Researcher: The target is a 2'-phosphotransferase from Flustrina, possibly a single domain of it: MASGSPLKPNKSGPTHNVKLSKLLSYILRHGAEKEGLHMLPSGYVKVEDLLKHPKFKGYNLDNIRLVVQNNSKQRFQLNEDGAEALIRANQGHSIDVPDLELTKLEPGEIEFAIHGTYEKCVSSIKEKGLSRMRRQHIHMVVDELQPGKVVSGARQSCDYVVRINVAKAQKDGLEFFKSKNNVILCPGDENGVILPKYFYSIHPRIF

The starting design is a nanobody: QVQLVESGGGLVQPGRSLRLSCAASGYTLDWAAVAWYRQAPGKQRELVASIAGGGSTDYADSVKGRFTISRDNGKNTVYLQMNSLKPEDTAVYYCNVGIGYYWGQGTQVTVSS

A model of the two together, with the target as the first chain:
Amino acid sequence: MASGSPLKPNKSGPTHNVKLSKLLSYILRHGAEKEGLHMLPSGYVKVEDLLKHPKFKGYNLDNIRLVVQNNSKQRFQLNEDGAEALIRANQGHSIDVPDLELTKLEPGEIEFAIHGTYEKCVSSIKEKGLSRMRRQHIHMVVDELQPGKVVSGARQSCDYVVRINVAKAQKDGLEFFKSKNNVILCPGDENGVILPKYFYSIHPRIF
Amino acid sequence: QVQLVESGGGLVQPGRSLRLSCAASGYTLDWAAVAWYRQAPGKQRELVASIAGGGSTDYADSVKGRFTISRDNGKNTVYLQMNSLKPEDTAVYYCNVGIGYYWGQGTQVTVSS
Repeated sequence: MASGSPLKPNKSGPTHNVKLSKLLSYILRHGAEKEGLHMLPSGYVKVEDLLKHPKFKGYNLDNIRLVVQNNSKQRFQLNEDGAEALIRANQGHSIDVPDLELTKLEPGEIEFAIHGTYEKCVSSIKEKGLSRMRRQHIHMVVDELQPGKVVSGARQSCDYVVRINVAKAQKDGLEFFKSKNNVILCPGDENGVILPKYFYSIHPRIF
Repeated sequence: QVQLVESGGGLVQPGRSLRLSCAASGYTLDWAAVAWYRQAPGKQRELVASIAGGGSTDYADSVKGRFTISRDNGKNTVYLQMNSLKPEDTAVYYCNVGIGYYWGQGTQVTVSS
């Protein structure tokens, strides 16, 4: 008897990997509930449920493994330790993820963090501060100050750096967190904003 | 190219005042973090005062209440107002921008009878 089970549909190649990555980002950060996908309190979704969803037609688990493995910014975590594969976004959620694996930073753990931005945004940031917008957090990286050195750690495409005094902000009640991939996260104040009074400096990325 | 020029130093008697200026060219001090350091003979350079881009200031304990750092963006200049000067304030005072990246040449302050 010939095998009655054809190979599962498979979309592969660079264009499909980019499409799958964007789709995963949408679902895992923003759209799971709207799309009828059950998300655990930890932010994990069953890969089986994803692959059954119409928007994932033509993808399989190997496609997901490749996207997760090849993502240089480690946007996703794939857990295959249990009976079912689970996947989540590590940060960037607009939806509530009450058990997201974030470590709260205690006062004194870091003194500064940096947020990369663009020259066209600088005027608004100076006036209004940094807003989380529709996300749950403002995203930063640790500022490893080294006197006389060019600032590193911000996105390559950014041309300006906003340096935040984390210690000062924490004293005023703002909370900061670190994700598993070392992104620094702050929900902002009651309006979702880090106000300009917490900025240590705003300067071009390259002095 | 960036140039920081300190001025306003000199010889003064104890209890008098001086105002130091740090004028920048080739770099906009607006929203920059700017600091004054000082170095007395035989001692390490120490932070005296700083002003963050957002306006908050910080001072060494030895100068709190006597020294005031301020910024004039229109002149691209940062000032250090030094009141009630003491002999122990004698040092070369340096302006710094960029957390150690740009330094001025320094201006001598001597407080002596």

How does it sit?

Modeller: Every structure and binding effect here is a model prediction, with no experiment behind it. Numbering runs sequentially along each chain, without an antibody scheme.

In the binder's CDR1, Tyr27 rests on the target's Phe207, Asp30 forms a salt bridge with Lys126, and Trp31 lies against Lys126, Pro196, Phe199 and Ile202. Binder Ala33 and Ala52 touch the target's Tyr200, while Gly53 and Gly54 in CDR2 hydrogen bond to the target's backbone. CDR3 reaches target Gly148, Arg163, Tyr200 and Phe207.

Researcher: The first round changes the binder's Ala32 to Asn, Ala52 to Thr and Ile99 to Leu. Ala32 grazes target Ser201 and Ala52 touches Tyr200. Ile99 contacts Arg163 and Tyr200, with a backbone hydrogen bond to Gly148. Is the variant predicted to bind worse than the start?

Modeller: Yes, worse. It has no reliable modelled placement, so the cause is unclear, and the starting design stays.

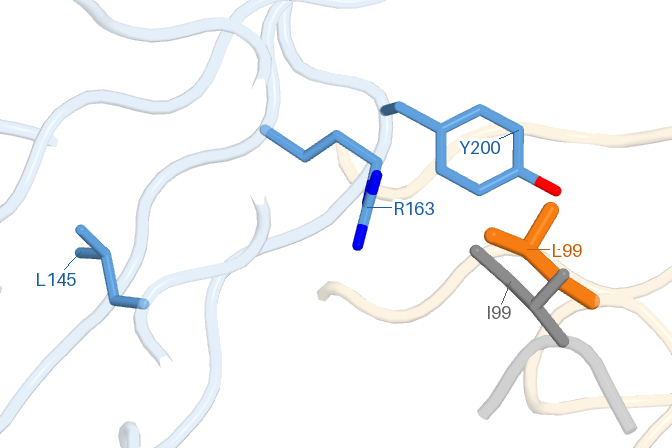
Ile99 to Leu near target Leu145, Arg163 and Tyr200, with the old side chain gray, the new one orange and target residues blue. Throughout, dashed lines are the polar contacts of just the one model drawn; the text counts only contacts that most of the models share.

Researcher: Asp30 to Ala and Tyr101 to Phe alter the partner of target Lys126 and a CDR3 ring lying on Gly148 and Phe207. Does the modelled variant bind more tightly than the start?

Modeller: No, far less tightly, and its position is uncertain. Alanine cannot form the salt bridge and phenylalanine lacks the hydroxyl; either loss could matter.

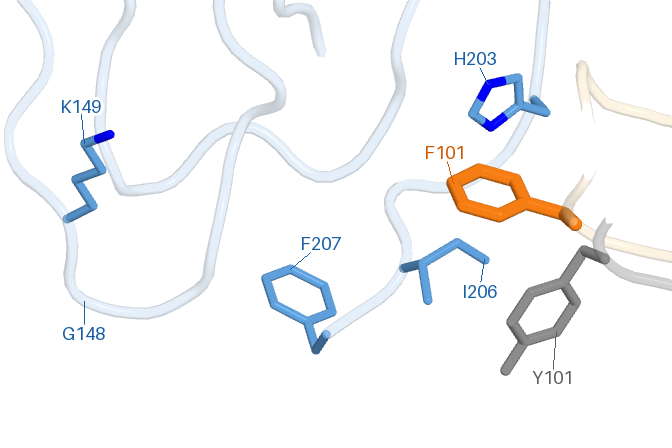
Tyr101 to Phe beside target Gly148, His203 and Phe207.

Researcher: Consider Trp31 to Gln with Ile99 to Tyr. Trp31 covers the target patch around Phe199 and bonds to Ile202 backbone to backbone; Ile99 meets Gly148, Arg163 and Tyr200. Can I order this without losing binding?

Modeller: No, predicted binding drops sharply, and no convincing pose emerges. Glutamine probably cannot replace tryptophan's broad nonpolar face, though the tyrosine may contribute.

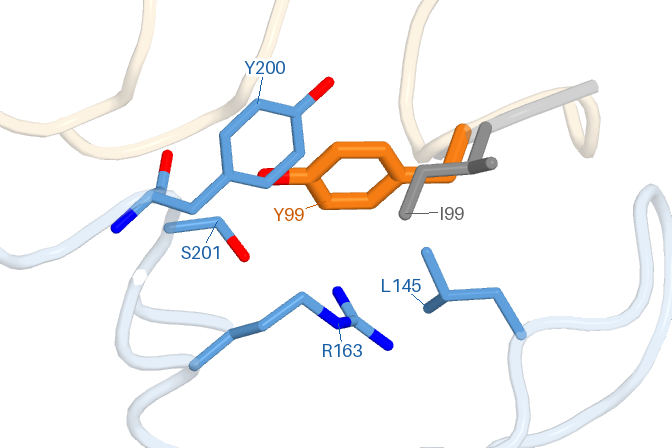
Ile99 to Tyr, overlaid on the earlier pose, near target Arg163 and Tyr200.

Researcher: Ala32 only brushes target Ser201, and Tyr101 leans on Gly148 and Phe207. Do Ala32 to Gln and Tyr101 to Gly leave the target held more firmly in the model?

Modeller: Yes, more firmly, making this the best design so far. Gln32 hydrogen bonds to the backbone of target Ile202, and Gly101 has no lasting contact. The binder shifts: Tyr27 and Tyr102 leave Phe207, and Ile99 now rests on His203. The new bond may anchor CDR1 while removing the ring permits the move, but the two effects cannot be separated.

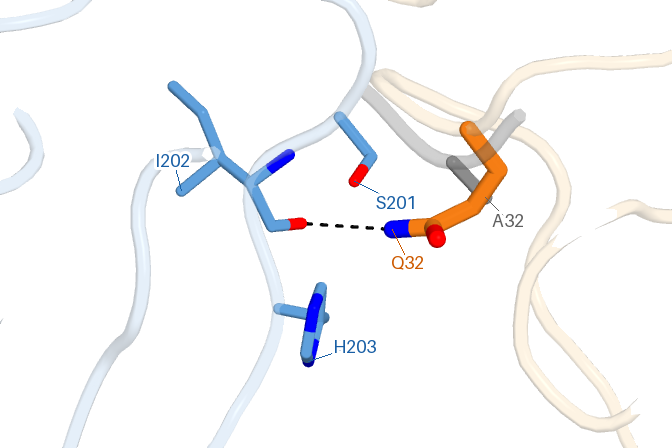
Ala32 to Gln beside target Ser201, Ile202 and His203.

Researcher: In that pose, Asp30 has no stable partner and Gly98 in CDR3 skims target Tyr200. Following Asp30 to Glu and Gly98 to Pro, how does predicted binding compare?

Modeller: It is better, and both substitutions are carried forward. Glu30 also lacks a partner and Pro98 still only skims Tyr200, so contacts do not explain the gain. Proline restricts the backbone and may steady the loop.

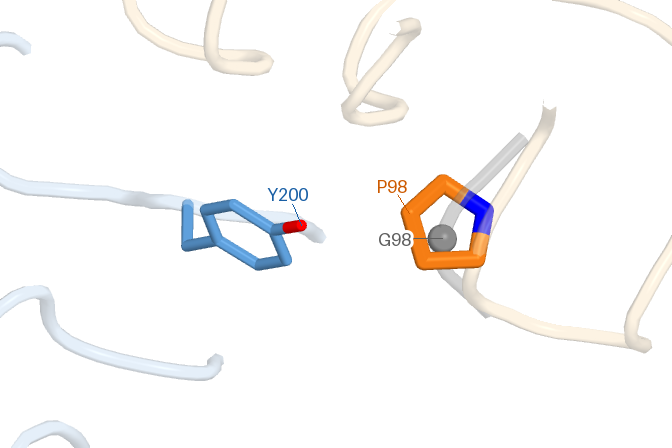
Gly98 to Pro near target Tyr200.

Researcher: Now take Gln32 to Leu, Ala33 to Val and Gly53 to Val. Gln32 bonds to target Ile202, Ala33 touches Tyr200, and Gly53 pairs with Tyr200's backbone. Is this predicted to be worse than the best design so far?

Modeller: Yes, much worse. Leu32 meets Phe207, as do binder Val2 and Tyr102. Val33 stays on Tyr200, and Val53 presses against Phe199 and Tyr200. However, the hydrogen bonds from positions 32 and 53 are gone, and the added nonpolar contact apparently cannot compensate.

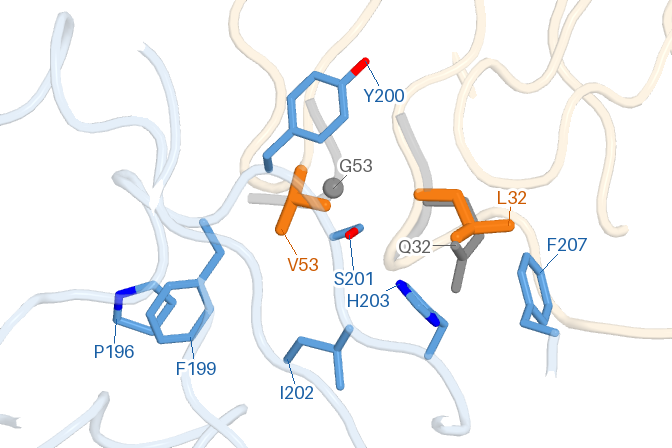
Gln32 to Leu and Gly53 to Val among target Phe199, Tyr200, Ile202 and Phe207.

Researcher: Trp31 to Val and Gly53 to Thr change the ring over target Phe199 and the glycine bonded to Tyr200. Is tighter binding expected?

Modeller: No, the prediction is far weaker, with no dependable pose. Valine would cover much less of the patch, and threonine's branch may obstruct the close approach of the backbones.

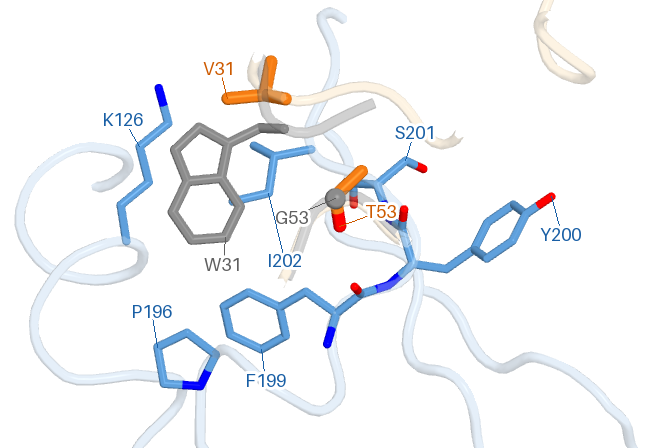
Trp31 to Val and Gly53 to Thr, superposed on the earlier pose, near target Pro196, Phe199 and Tyr200.

Researcher: What about Glu30 to Asp, Pro98 to Gly and Ile99 to Leu? Glu30 is unpaired, Pro98 grazes target Tyr200, and Ile99 sits on His203. Can I order it and expect to keep binding?

Modeller: No, predicted binding falls. Asp30 remains unpaired, Gly98 loses the light touch, and Leu99 stays on His203. This undoes the previous gain's substitutions, which fits a benefit from proline, though neither it nor the leucine is isolated.

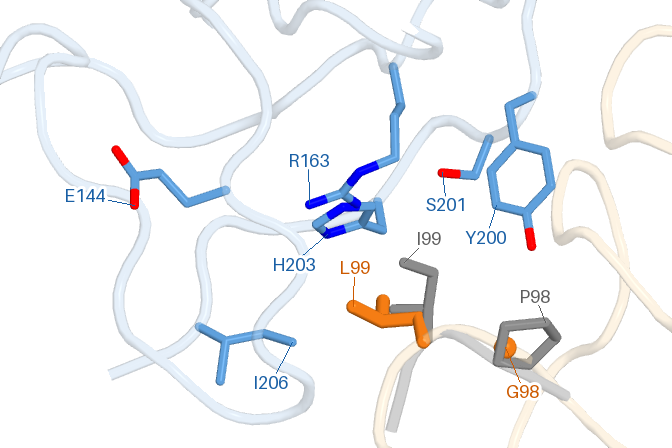
Ile99 to Leu and Pro98 to Gly near target Tyr200, Ser201 and His203.

Researcher: Gly53 bonds to the target's Tyr200, while Asp58, also in CDR2, has no regular contact. I'm curious whether Gly53 to Ile with Asp58 to Gln gives a firmer predicted hold.

Modeller: No, a much looser one, and the binder cannot be placed with confidence. Isoleucine branches next to the backbone, like valine and threonine, so crowding at 53 is the likelier cause.

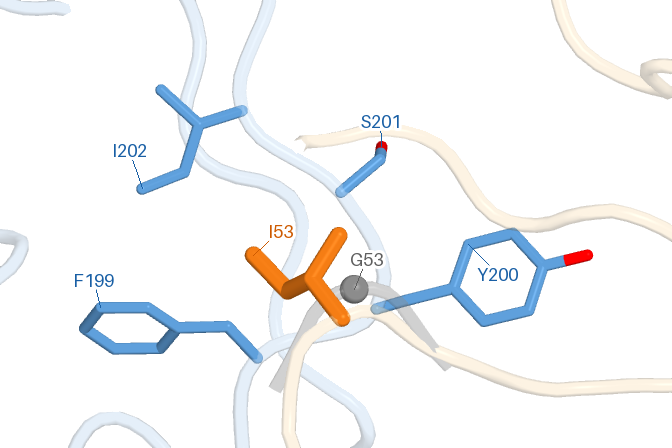
Gly53 to Ile beside target Phe199, Tyr200 and Ser201.

Researcher: Ala52 lies on target Tyr200, Ser56 on Lys168, and Pro98 just reaches Tyr200. After Ala52 to Leu, Ser56 to Leu and Pro98 to Leu, how does the binder compare?

Modeller: Its predicted binding is far worse. Each leucine keeps its predecessor's partner, so the contacts offer little explanation. Losing proline's rigidity may hurt, and leucine gives the charged tip of Lys168 nothing to pair with.

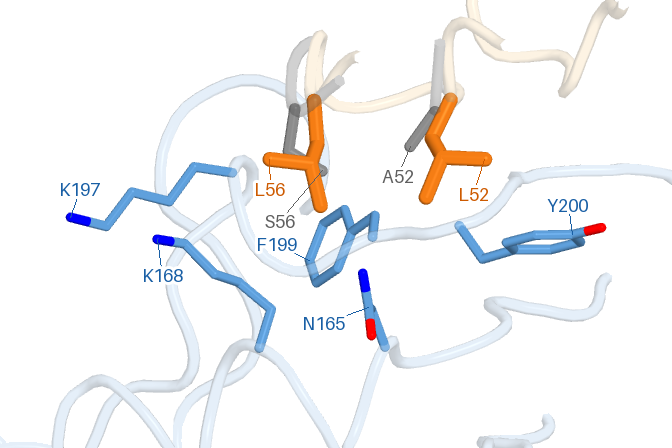
Ala52 to Leu and Ser56 to Leu near target Asn165, Lys168 and Tyr200.

Researcher: Gly53 to Ala, Ser56 to Thr and Ile99 to Val alter the residues meeting target Tyr200, Lys168 and His203, respectively. Is predicted binding worse?

Modeller: No, it is comparable, and the best design so far stays. Ala53 keeps the backbone bond, Thr56 brushes Asn165, Lys168 and Lys197, and Val99 remains on His203. Position 53 seems to have room for a methyl group.

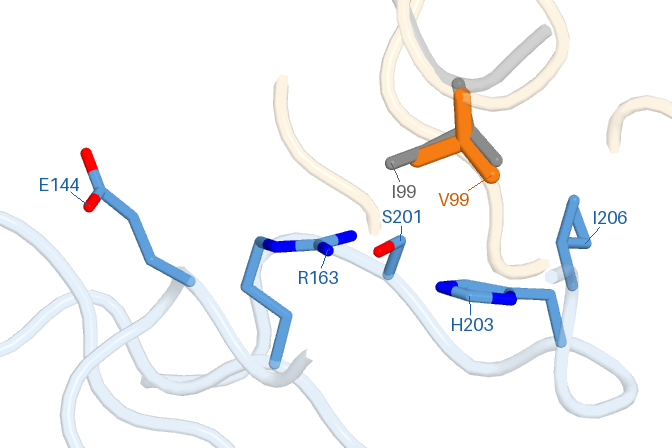
Ile99 to Val near target Arg163, Ser201 and His203.

Researcher: Ala52 touches target Tyr200 and Pro98 grazes it. With Ala52 to Trp and Pro98 to Leu, does the modelled variant bind more tightly?

Modeller: No, much less tightly. Trp52 spreads across Asn165, Lys168 and Tyr200, while Leu98 makes only glancing contact with Tyr200. Both variants with leucine at 52 or tryptophan there also carry Leu98, so their losses could come from either position.

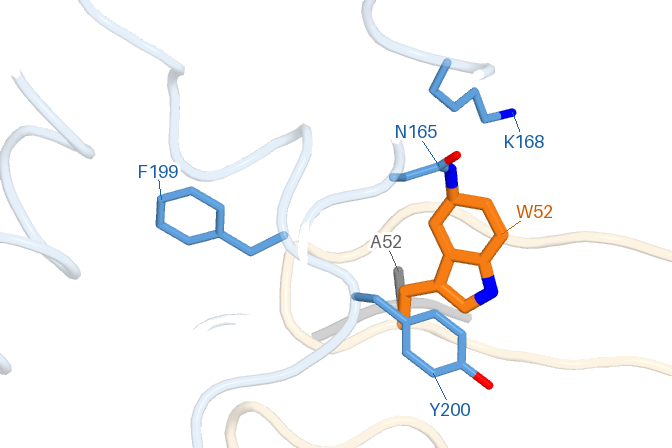
Ala52 to Trp against target Asn165, Lys168 and Tyr200.

Researcher: Gly54 pairs with the backbone of target Phe199, and Ile99 contacts His203. Can I order Gly54 to His with Ile99 to Thr without worry?

Modeller: No, binding is expected to drop steeply. His54 keeps the bond and adds contact with Pro196 and Lys197, and Thr99 stays on His203, so no lost contact explains it. The CDR2 turn may need backbone angles that glycine adopts most easily.

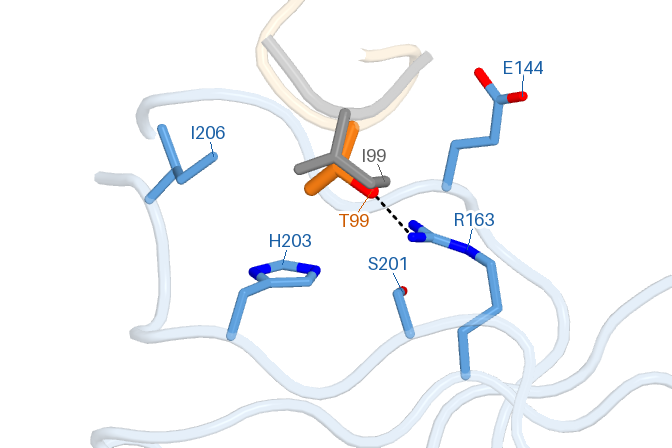
Ile99 to Thr near target Arg163, Ser201 and His203.

Researcher: Trp31 spans the target's Phe199 patch, Ala33 meets Tyr200, and Ser56 meets Lys168. Do Trp31 to Val, Ala33 to Val and Ser56 to Trp hold the target more firmly?

Modeller: No, far less firmly in the prediction, which yields no trustworthy pose. Shrinking Trp31 is again a suspect, though extra bulk at 33 or 56 could also interfere.

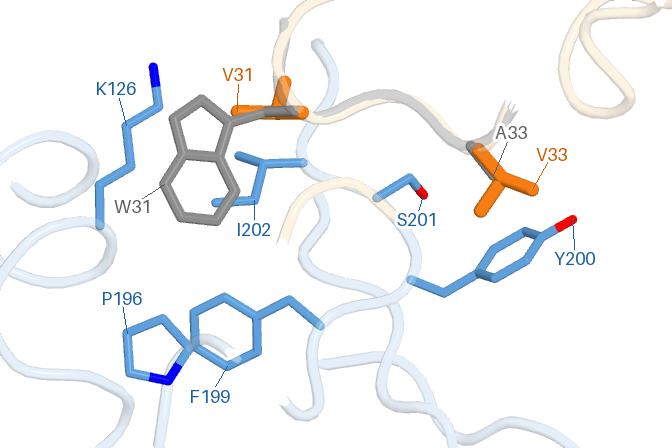
Trp31 to Val and Ala33 to Val, laid over the earlier pose, near target Phe199, Tyr200 and Ile202.

Researcher: Trp31 to Tyr swaps the ring lying on target Lys126, Pro196, Phe199 and Ile202, and Gly54 to Val changes Phe199's backbone partner. How does that compare?

Modeller: Predicted binding is much worse, and the placement is unresolved. A smaller aromatic may not fill the patch, or valine may strain the turn.

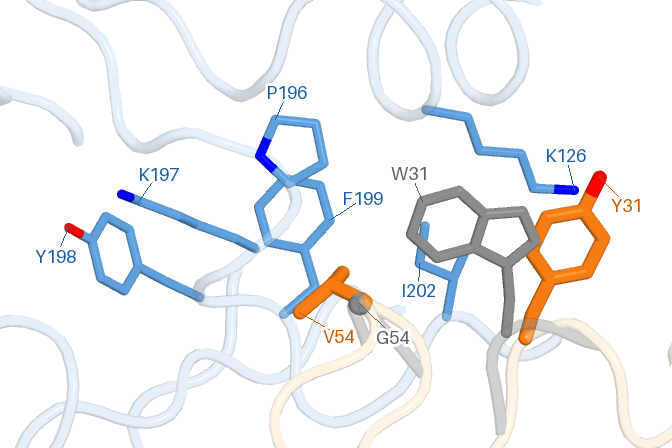
Trp31 to Tyr and Gly54 to Val, overlaid on the earlier pose, near target Pro196, Lys197 and Phe199.

Researcher: Ala52 rests on target Tyr200, Thr57 in CDR2 has no consistent contact, and Ile99 rests on His203. Is the variant with Ala52 to Glu, Thr57 to Asp and Ile99 to Thr predicted to be worse?

Modeller: No, it is better, and all three are kept. Glu52 retains Tyr200, hydrogen bonds to Asn165 and forms a salt bridge with Lys168. Asp57 brushes that lysine, and binder Ser56 now hydrogen bonds to it. Thr99 stays on His203 and makes a backbone bond to Gly148. Complementing the lysine's positive charge is a plausible reason. Thr99 also appeared in a large loss, so its own effect is uncertain.

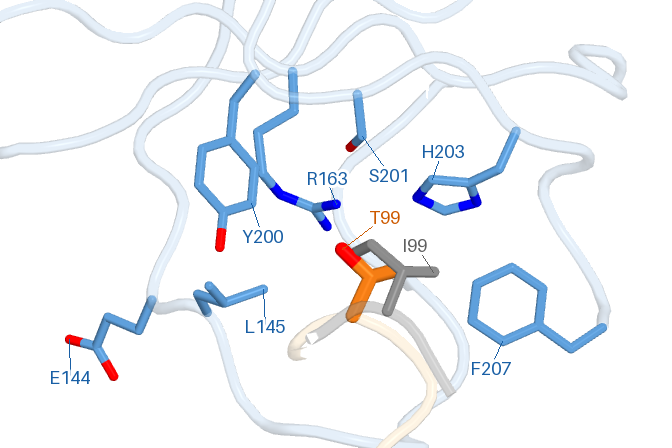
Ile99 to Thr near target Arg163, Tyr200 and His203.

Researcher: Which design is best overall?

Modeller: That last one, carrying Glu30, Gln32, Glu52, Asp57, Pro98, Thr99 and Gly101. It is predicted to bind far better than the start, with moderate confidence in the interface.

Its sequence is: QVQLVESGGGLVQPGRSLRLSCAASGYTLEWQAVAWYRQAPGKQRELVASIEGGGSDDYADSVKGRFTISRDNGKNTVYLQMNSLKPEDTAVYYCNVPTGGYWGQGTQVTVSS

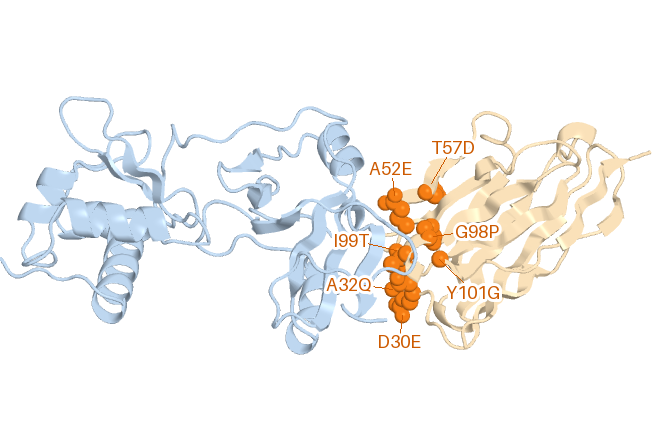
The final complex, with the target pale blue, the binder pale orange and side chains that differ from the start as orange spheres.

Researcher: What does this target want from a binder?

Modeller: The predictions favor hydrogen bonds to the target's backbone from Phe199 to Ile202, supplied by binder residues 31, 32, 53 and 54. They favor tryptophan at 31 over the largely nonpolar patch, glutamine at 32, alanine at 33, glycine or alanine at 53, and glycine at 54. Around target Lys168 and Asn165, they favor acidic and polar partners, as in Glu52, Ser56 and Asp57. In CDR3, they favor proline at 98, a modest side chain at 99 against His203, and glycine at 101 in the shifted pose.

They argue against replacing Trp31, branching at 53, enlarging 54, or trading hydrogen bonds for nonpolar bulk. Because substitutions always came in groups, each preference remains an inference.